# Exploring a nanobody's interface with an ArnR1-like domain

Our starting design is a 119-residue nanobody that sits against a mostly helical face of its target, an ArnR1-like winged helix-turn-helix domain-containing protein from the PVC group.

Target sequence: MKKATTKDELFLIKLYELAVAKGGPEEEIDRYVIGRAIGQNNHGIDTIIKHLAQANFIKKCSDNCIYLTPHGIKLVEYLREERG

Starting nanobody: QVQLVESGGGLVQAGGSLRLSCAASGSFDFIILEGWYRQAPGKQRELVATITILGRIDYADSVKGRFTISRDNAKNTVYLQMNSLKPEDTAVYYCRHIVLIGLEEYDYWGQGTQVTVSS

Modelled complex:
């Protein structure tokens, strides 16, 4: 049976993957690069980012850039192990 | 520290329903995962249902369509609604929480509540 995965979860995992590929899980990534990678338009990405930032899993930096907080990194690492 | 208290178990006839509750108290930054597991006599503990903080819900195949996991964040309580109960659902049901305190993960289990389904 296929496992249900939310848009917030997909976004956060993709952010982690791109950050690690760039140099580590704390690296800053353009939010719309993530959106294109998971098939979300700009409005969908802004909604996801609002939710994740309110929960303190990500923070915004310069225009369009975001990064994982320490809580966000721990959450993603847990979620990736469960998928594993 | 976190404490989990289950309630709602009991004896019910096949085809009946029960609603389990698990109330969490204590200090934590957030709950990553809340879940229900069960253990029948002579068997290993098995996953029944889980829900993550990002809203992903997973069920064991044996309970899909009959059981529903939900939570009430205002009460720090997770529920398991068990419908169409069968004798093979008889087990001790355990609540599980995975929480984050600081940057450390902690795995908490309740004491268990007996569910007995008679034919």
């Amino acid at each position: 049976m296929k496992k249900a995965t939310t848009k917030d979860e997909l976004f956060l995992i993709k952010l982690y993957e791109l950050a690690v590929a760039k140099g580590g899980p704390e690296e800053e990534i353009d939010r719309y690069v993530i959106g294109r990678a998971i098939g979300q338009n700009n409005h969908g990405i802004d909604t996801i980012i609002k939710h994740l930032a309110q929960a303190n899993f990500i923070k915004k930096c310069s225009d369009n850039c975001i990064y994982l907080t320490p809580h966000g990194i721990k959450l993603v690492e847990y979620l990736r192990e469960e998928r594993g | 520290q976190v404490q989990l208290v289950e309630s709602g178990g009991g004896l019910v006839q096949a085809g009946g329903s029960l609603r389990l509750s698990c109330a969490a108290s204590g200090s934590f930054d957030f709950i990553i995962l809340e879940g229900w597991y069960r253990q029948a006599p002579g068997k290993q503990r098995e996953l029944v249902a889980t829900i993550t903080i990002l809203g992903r819900i997973d069920y064991a195949d044996s309970v899909k369509g009959r059981f529903t996991i939900s939570r009430d964040n205002a009460k720090n309580t997770v529920y398991l609604q068990m419908n169409s109960l069968k004798p093979e659902d008889t087990a001790v049901y355990y609540c599980r929480h995975i929480v984050l305190i600081g940057l450390e993960e902690y795995d908490y289990w309740g004491q268990g509540t007996q569910v007995t389904v008679s034919s």

All structures and binding outcomes here come from computer prediction, with nothing measured in the lab. Residues are numbered sequentially along each chain, without an antibody numbering scheme.

All three binding loops take part. In CDR1, F30 rests against target F57 and H71, while I32 and L33 meet target Y78. In CDR2, I53 and L54 cover target F57 and L75, and R56 forms a salt bridge with target E9. CDR3 lies along target P70, H71, K74 and Y78.

Each design is compared with the template, meaning the best design so far.

## L33E

What happens when CDR1's L33 becomes glutamate?

Result: Predicted binding is much weaker, and the template stays. The leucine lies against target Y78, whereas the glutamate design cannot be placed reliably. Trading a nonpolar contact for a charge may be the cost in this setting.

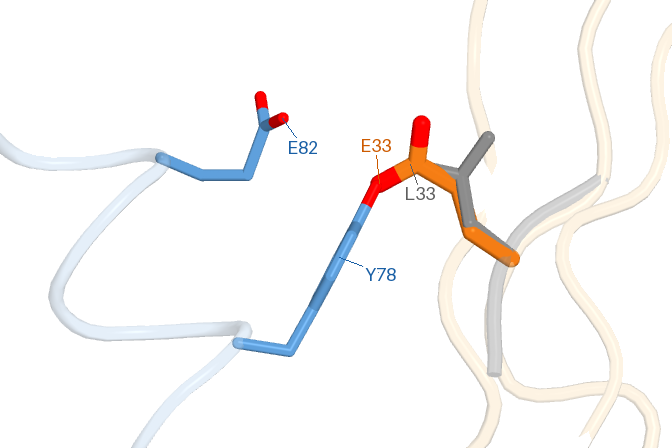
L33E laid onto the earlier pose near target Y78 and E82, with the old side chain gray, the new one orange and target residues blue. Here and below, any dashes link polar atoms that lie close in one sampled model; only those that persist from model to model count as bonds in the text.

## I32F and E105L

How do phenylalanine at CDR1 position 32 and leucine at CDR3 position 105 fare?

Result: The pair is predicted to stabilize the complex and becomes the template. I32 touches only target Y78, but F32 also reaches K74 and L75. L105 settles against target K74 and Y78, which the glutamate merely grazes. Broader nonpolar coverage probably outweighs the losses, including binder G102's hydrogen bond to target H71, though neither change can be credited alone.

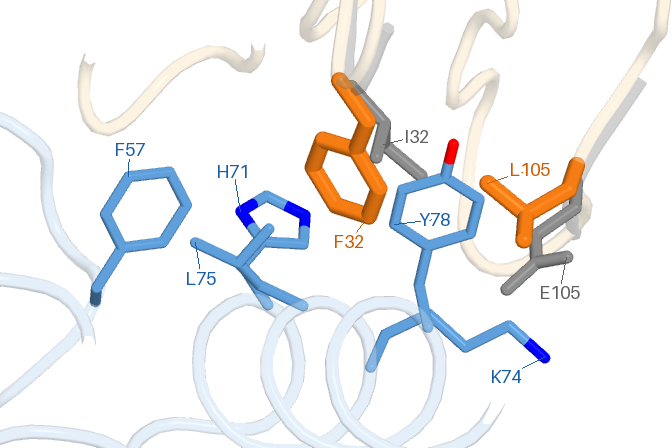
I32F and E105L with target F57, H71, K74, L75 and Y78.

## L33K

What does lysine do at CDR1 position 33?

Result: Predicted affinity is about the same, so the template keeps L33. Lysine preserves the contact with target Y78 and adds a salt bridge to E82. Exposed charge pairs often gain little over their interactions with water, which may apply here.

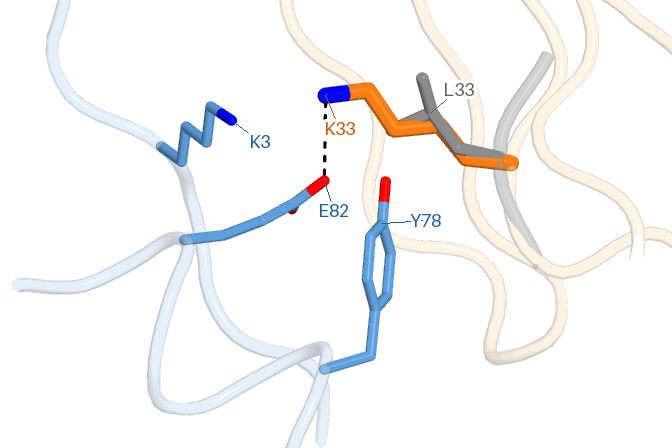
L33K with target K3, Y78 and E82.

## F32L and I53V

What if CDR1's F32 becomes leucine and CDR2's I53 becomes valine?

Result: The calculation strongly disfavors the pair, and it is dropped. L32 retains target L75 and Y78 but loses K74, while V53 still touches target F57 and L75. Binder L54 also loses its backbone hydrogen bond to target T6. The smaller side chains may fill the interface less well.

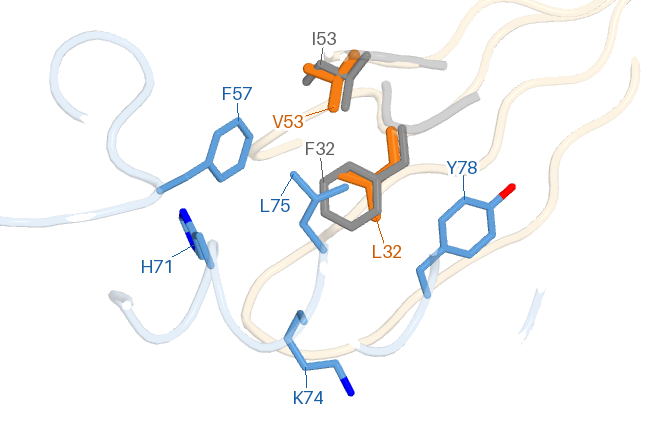
F32L and I53V with target F57, H71, K74, L75 and Y78.

## L103F and L105M

How does CDR3 respond to phenylalanine at 103 and methionine at 105?

Result: Predicted binding is weaker, so both leucines stay. F103 extends beyond target P70 to H71 and K74, with a backbone hydrogen bond to the latter. M105 keeps target Y78 but gives up K74. That loss may outweigh the gains, though the two changes are not separated.

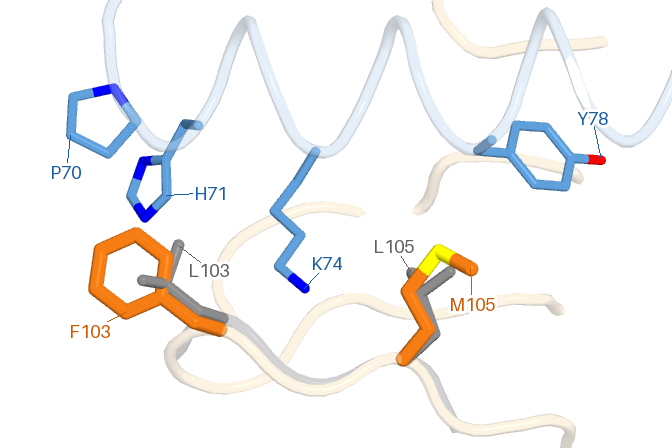
L103F and L105M with target P70, H71, K74 and Y78.

## L33T and L54K

What about threonine at CDR1 position 33 with lysine at CDR2 position 54?

Result: Predicted affinity is far lower, and neither change is kept. In the template, L33 meets target Y78, and L54 nestles against target D8, E9 and L75. The new design has no dependable placement. Losing two nonpolar side chains is a plausible cause, despite the acidic neighbors available to lysine.

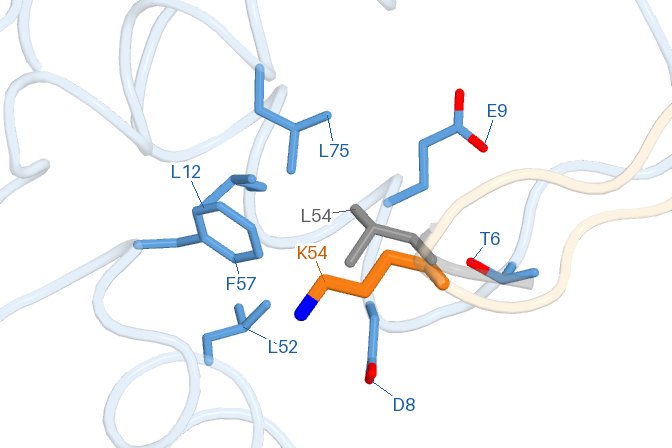
L54K laid onto the earlier pose, near target residues including T6, D8, E9 and L75.

## F32T

What follows from putting threonine at CDR1 position 32?

Result: The change is predicted to destabilize the complex severely, so F32 remains. Its ring spans target K74, L75 and Y78, and with threonine no convincing arrangement emerges. A small polar side chain probably cannot cover that stretch of helix.

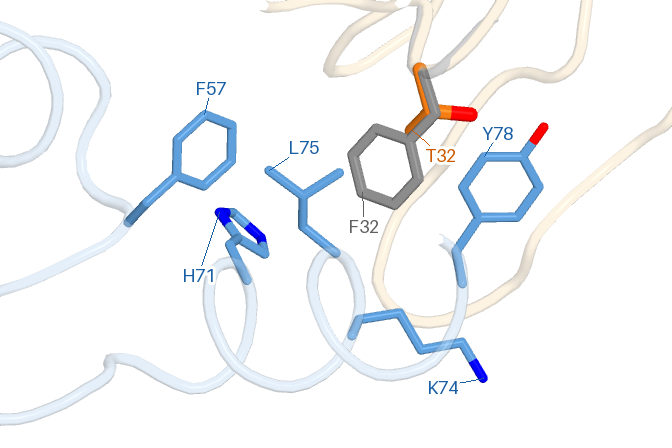
F32T laid onto the earlier pose, with target F57, H71, K74, L75 and Y78.

## I53V

How does valine at CDR2 position 53 behave alone?

Result: Predicted binding is essentially unchanged, and the template keeps I53. Both side chains touch target F57 and L75. Binder L54 again loses its hydrogen bond to target T6, here without a net penalty. This points to F32L, alone or in combination, as the problem in the earlier pair.

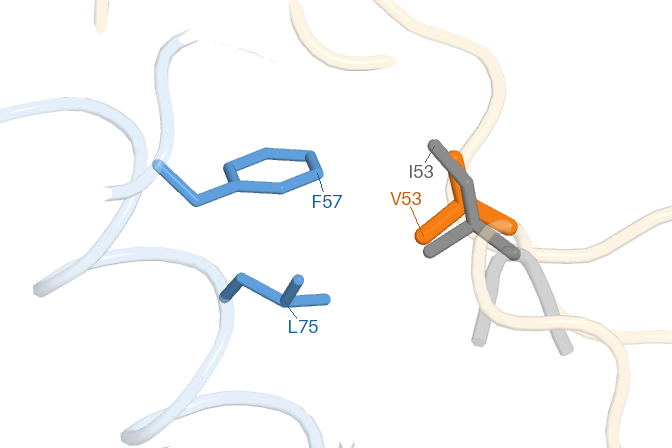
I53V with target F57 and L75.

## I53H and I98V

What if CDR2's I53 becomes histidine while CDR3's I98 becomes valine?

Result: The design is heavily disfavored by the calculation and set aside. The template's I53 contacts target F57 and L75, and its I98 contacts target Y78. After the changes, the nanobody's position is uncertain. Polar histidine may suit the greasy patch poorly, but this design alone cannot assign blame.

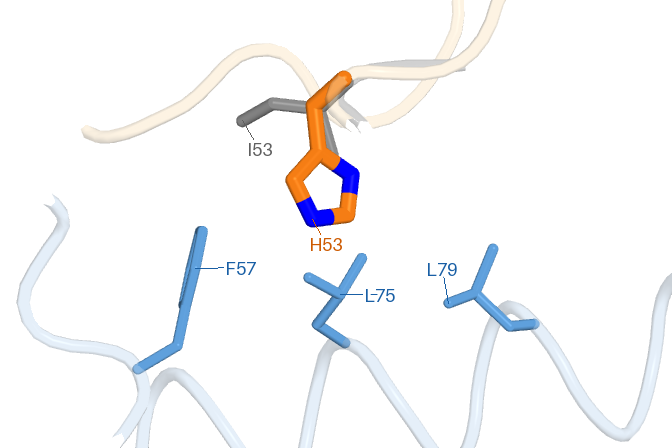
I53H laid onto the earlier pose, with target F57, L75 and L79.

## L33E alongside F32 and L105

What does glutamate at CDR1 position 33 do in the current template?

Result: Predicted binding is stronger, and E33 joins the template. Like leucine, it lies against target Y78, but it adds a hydrogen bond to that tyrosine and a salt bridge to target R83. Binder F32 also gains target F57, and binder T52 meets target L79.

The same change is strongly disfavored in the starting design, and only I32F and E105L separate the two backgrounds. Their packing may steady the interface enough for glutamate to find its partners.

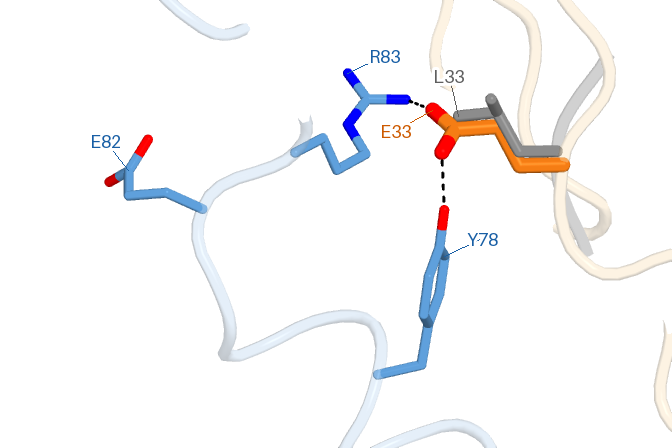
L33E with target Y78, E82 and R83.

## I98L

Does it matter whether CDR3 position 98 holds isoleucine or leucine?

Result: Leucine gives much lower predicted affinity, so I98 stays. Both touch target Y78. Elsewhere, binder T52 trades target L79 for a hydrogen bond to E9, and binder L54 gains target F57. Side-chain branching may matter, but the contacts do not explain so large a drop.

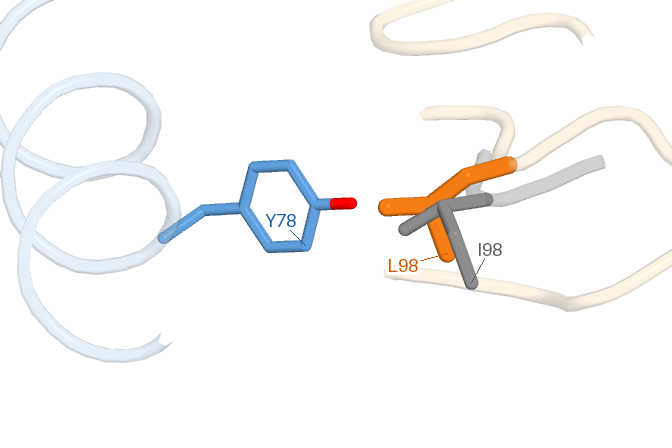
I98L beside target Y78.

## F30H

What happens when CDR1's F30 becomes histidine?

Result: Predicted binding is much stronger, making this the new template. Histidine keeps phenylalanine's contacts with target F57 and H71, while also touching A55 and hydrogen bonding to its backbone. Binder D29 and G102 regain their contacts with target H71. The site seems to suit a ring that can both pack and offer a polar partner.

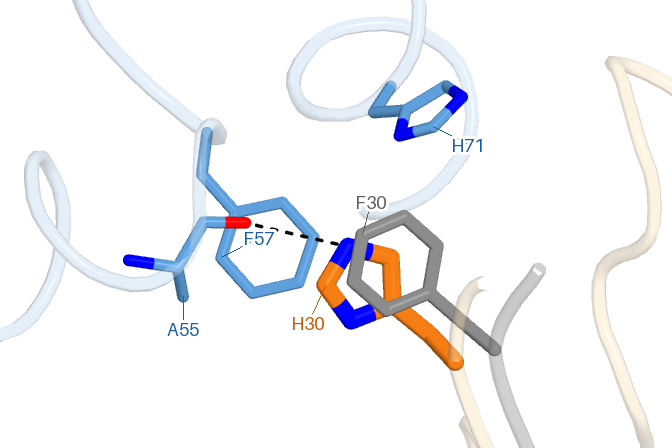
F30H with target A55, F57 and H71.

## I98V and V99I

What if CDR3's neighboring isoleucine and valine swap places?

Result: The calculation has no clear preference, and the template stands. V98 maintains the contact with target Y78, while neither residue at 99 engages the target consistently. The swap appears to leave this part of the interface intact.

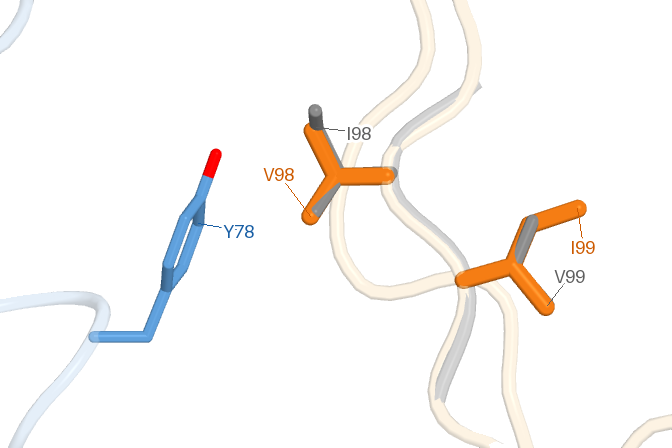
I98V and V99I with target Y78.

## I98V

How does valine at CDR3 position 98 fare by itself?

Result: Predicted affinity holds level, and I98 is retained. Valine still meets target Y78. Like isoleucine, and unlike leucine, it branches next to the backbone, which may be the shape this position needs. Its neutrality also casts suspicion on I53H in the earlier pair, although the template has since changed.

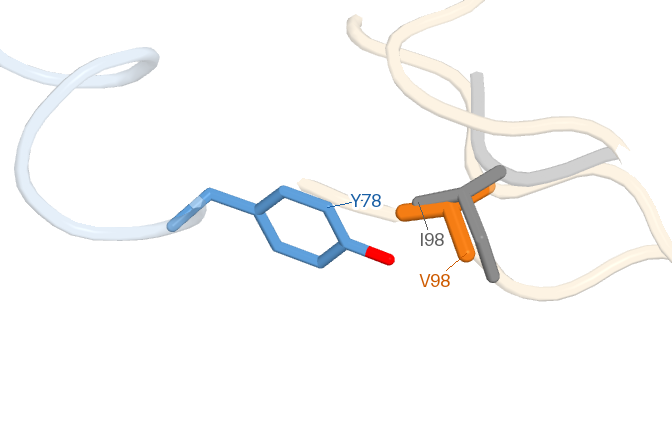
I98V beside target Y78.

## L100Y

What does tyrosine do at CDR3 position 100?

Result: It is predicted to destabilize the complex greatly and is not kept. L100 leans on target H71, while the tyrosine design finds no reliable binding position. The larger ring may not fit beside the target helix.

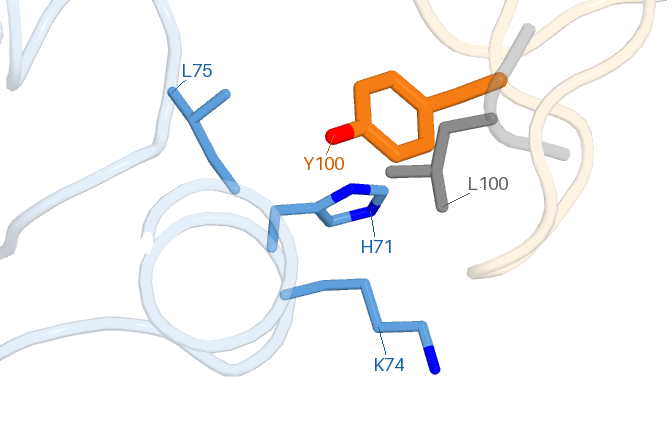
L100Y laid onto the earlier pose, with target H71, K74 and L75.

## I57T and L105P

How do threonine at CDR2 position 57 and proline at CDR3 position 105 affect the complex?

Result: Predicted binding is weaker, leaving the template as it is. T57 loses a faint contact with target K3, and P105 loses leucine's hold on target K74 and Y78. New contacts, including a hydrogen bond from binder H30 to target H71, do not compensate. Proline, which also restricts the backbone, is the likelier cause, but it is not tested alone.

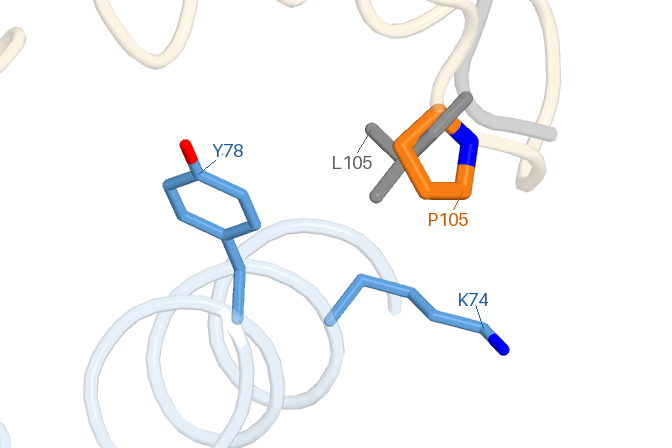
L105P with target K74 and Y78.

## The final design: F30H, I32F, L33E and E105L

The best design carries these four changes. Its interface is confidently modelled, and its predicted binding is much stronger than the starting nanobody's.

Final nanobody: QVQLVESGGGLVQAGGSLRLSCAASGSFDHIFEEGWYRQAPGKQRELVATITILGRIDYADSVKGRFTISRDNAKNTVYLQMNSLKPEDTAVYYCRHIVLIGLELYDYWGQGTQVTVSS

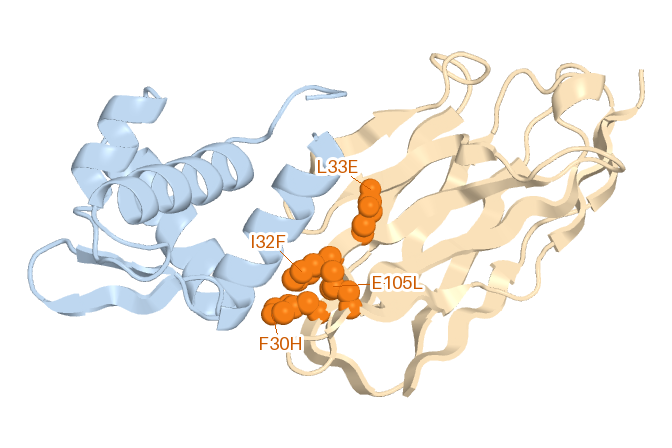
The final complex, with the target pale blue, the binder pale orange and side chains that differ from the start as orange spheres.

## What this target wants from a binder

The predictions favor broad nonpolar coverage of target F57 and the helix bearing K74, L75 and Y78. On the binder, that means phenylalanine at 32, leucine at 105, and isoleucine or valine at 53 and 98. Binder L54 and R56 extend the interface to target E9, while L100 and L103 cover target H71 and P70.

Polar groups are favored where they preserve packing and find a partner. Histidine at binder position 30, bonding to the backbone of target A55, is the clearest case. Glutamate at 33 helps only in the background containing F32 and L105. Its hydrogen bond to target Y78 persists in the final model, whereas its salt bridge to R83 does not.

The calculations argue against shrinking binder F32, or placing leucine at 98 or tyrosine at 100. Histidine at 53, lysine at 54 and proline at 105 also look risky, though each appears only alongside another change. Extra contacts alone do not guarantee stronger predicted binding, and a change disfavored on one template can be favored on another.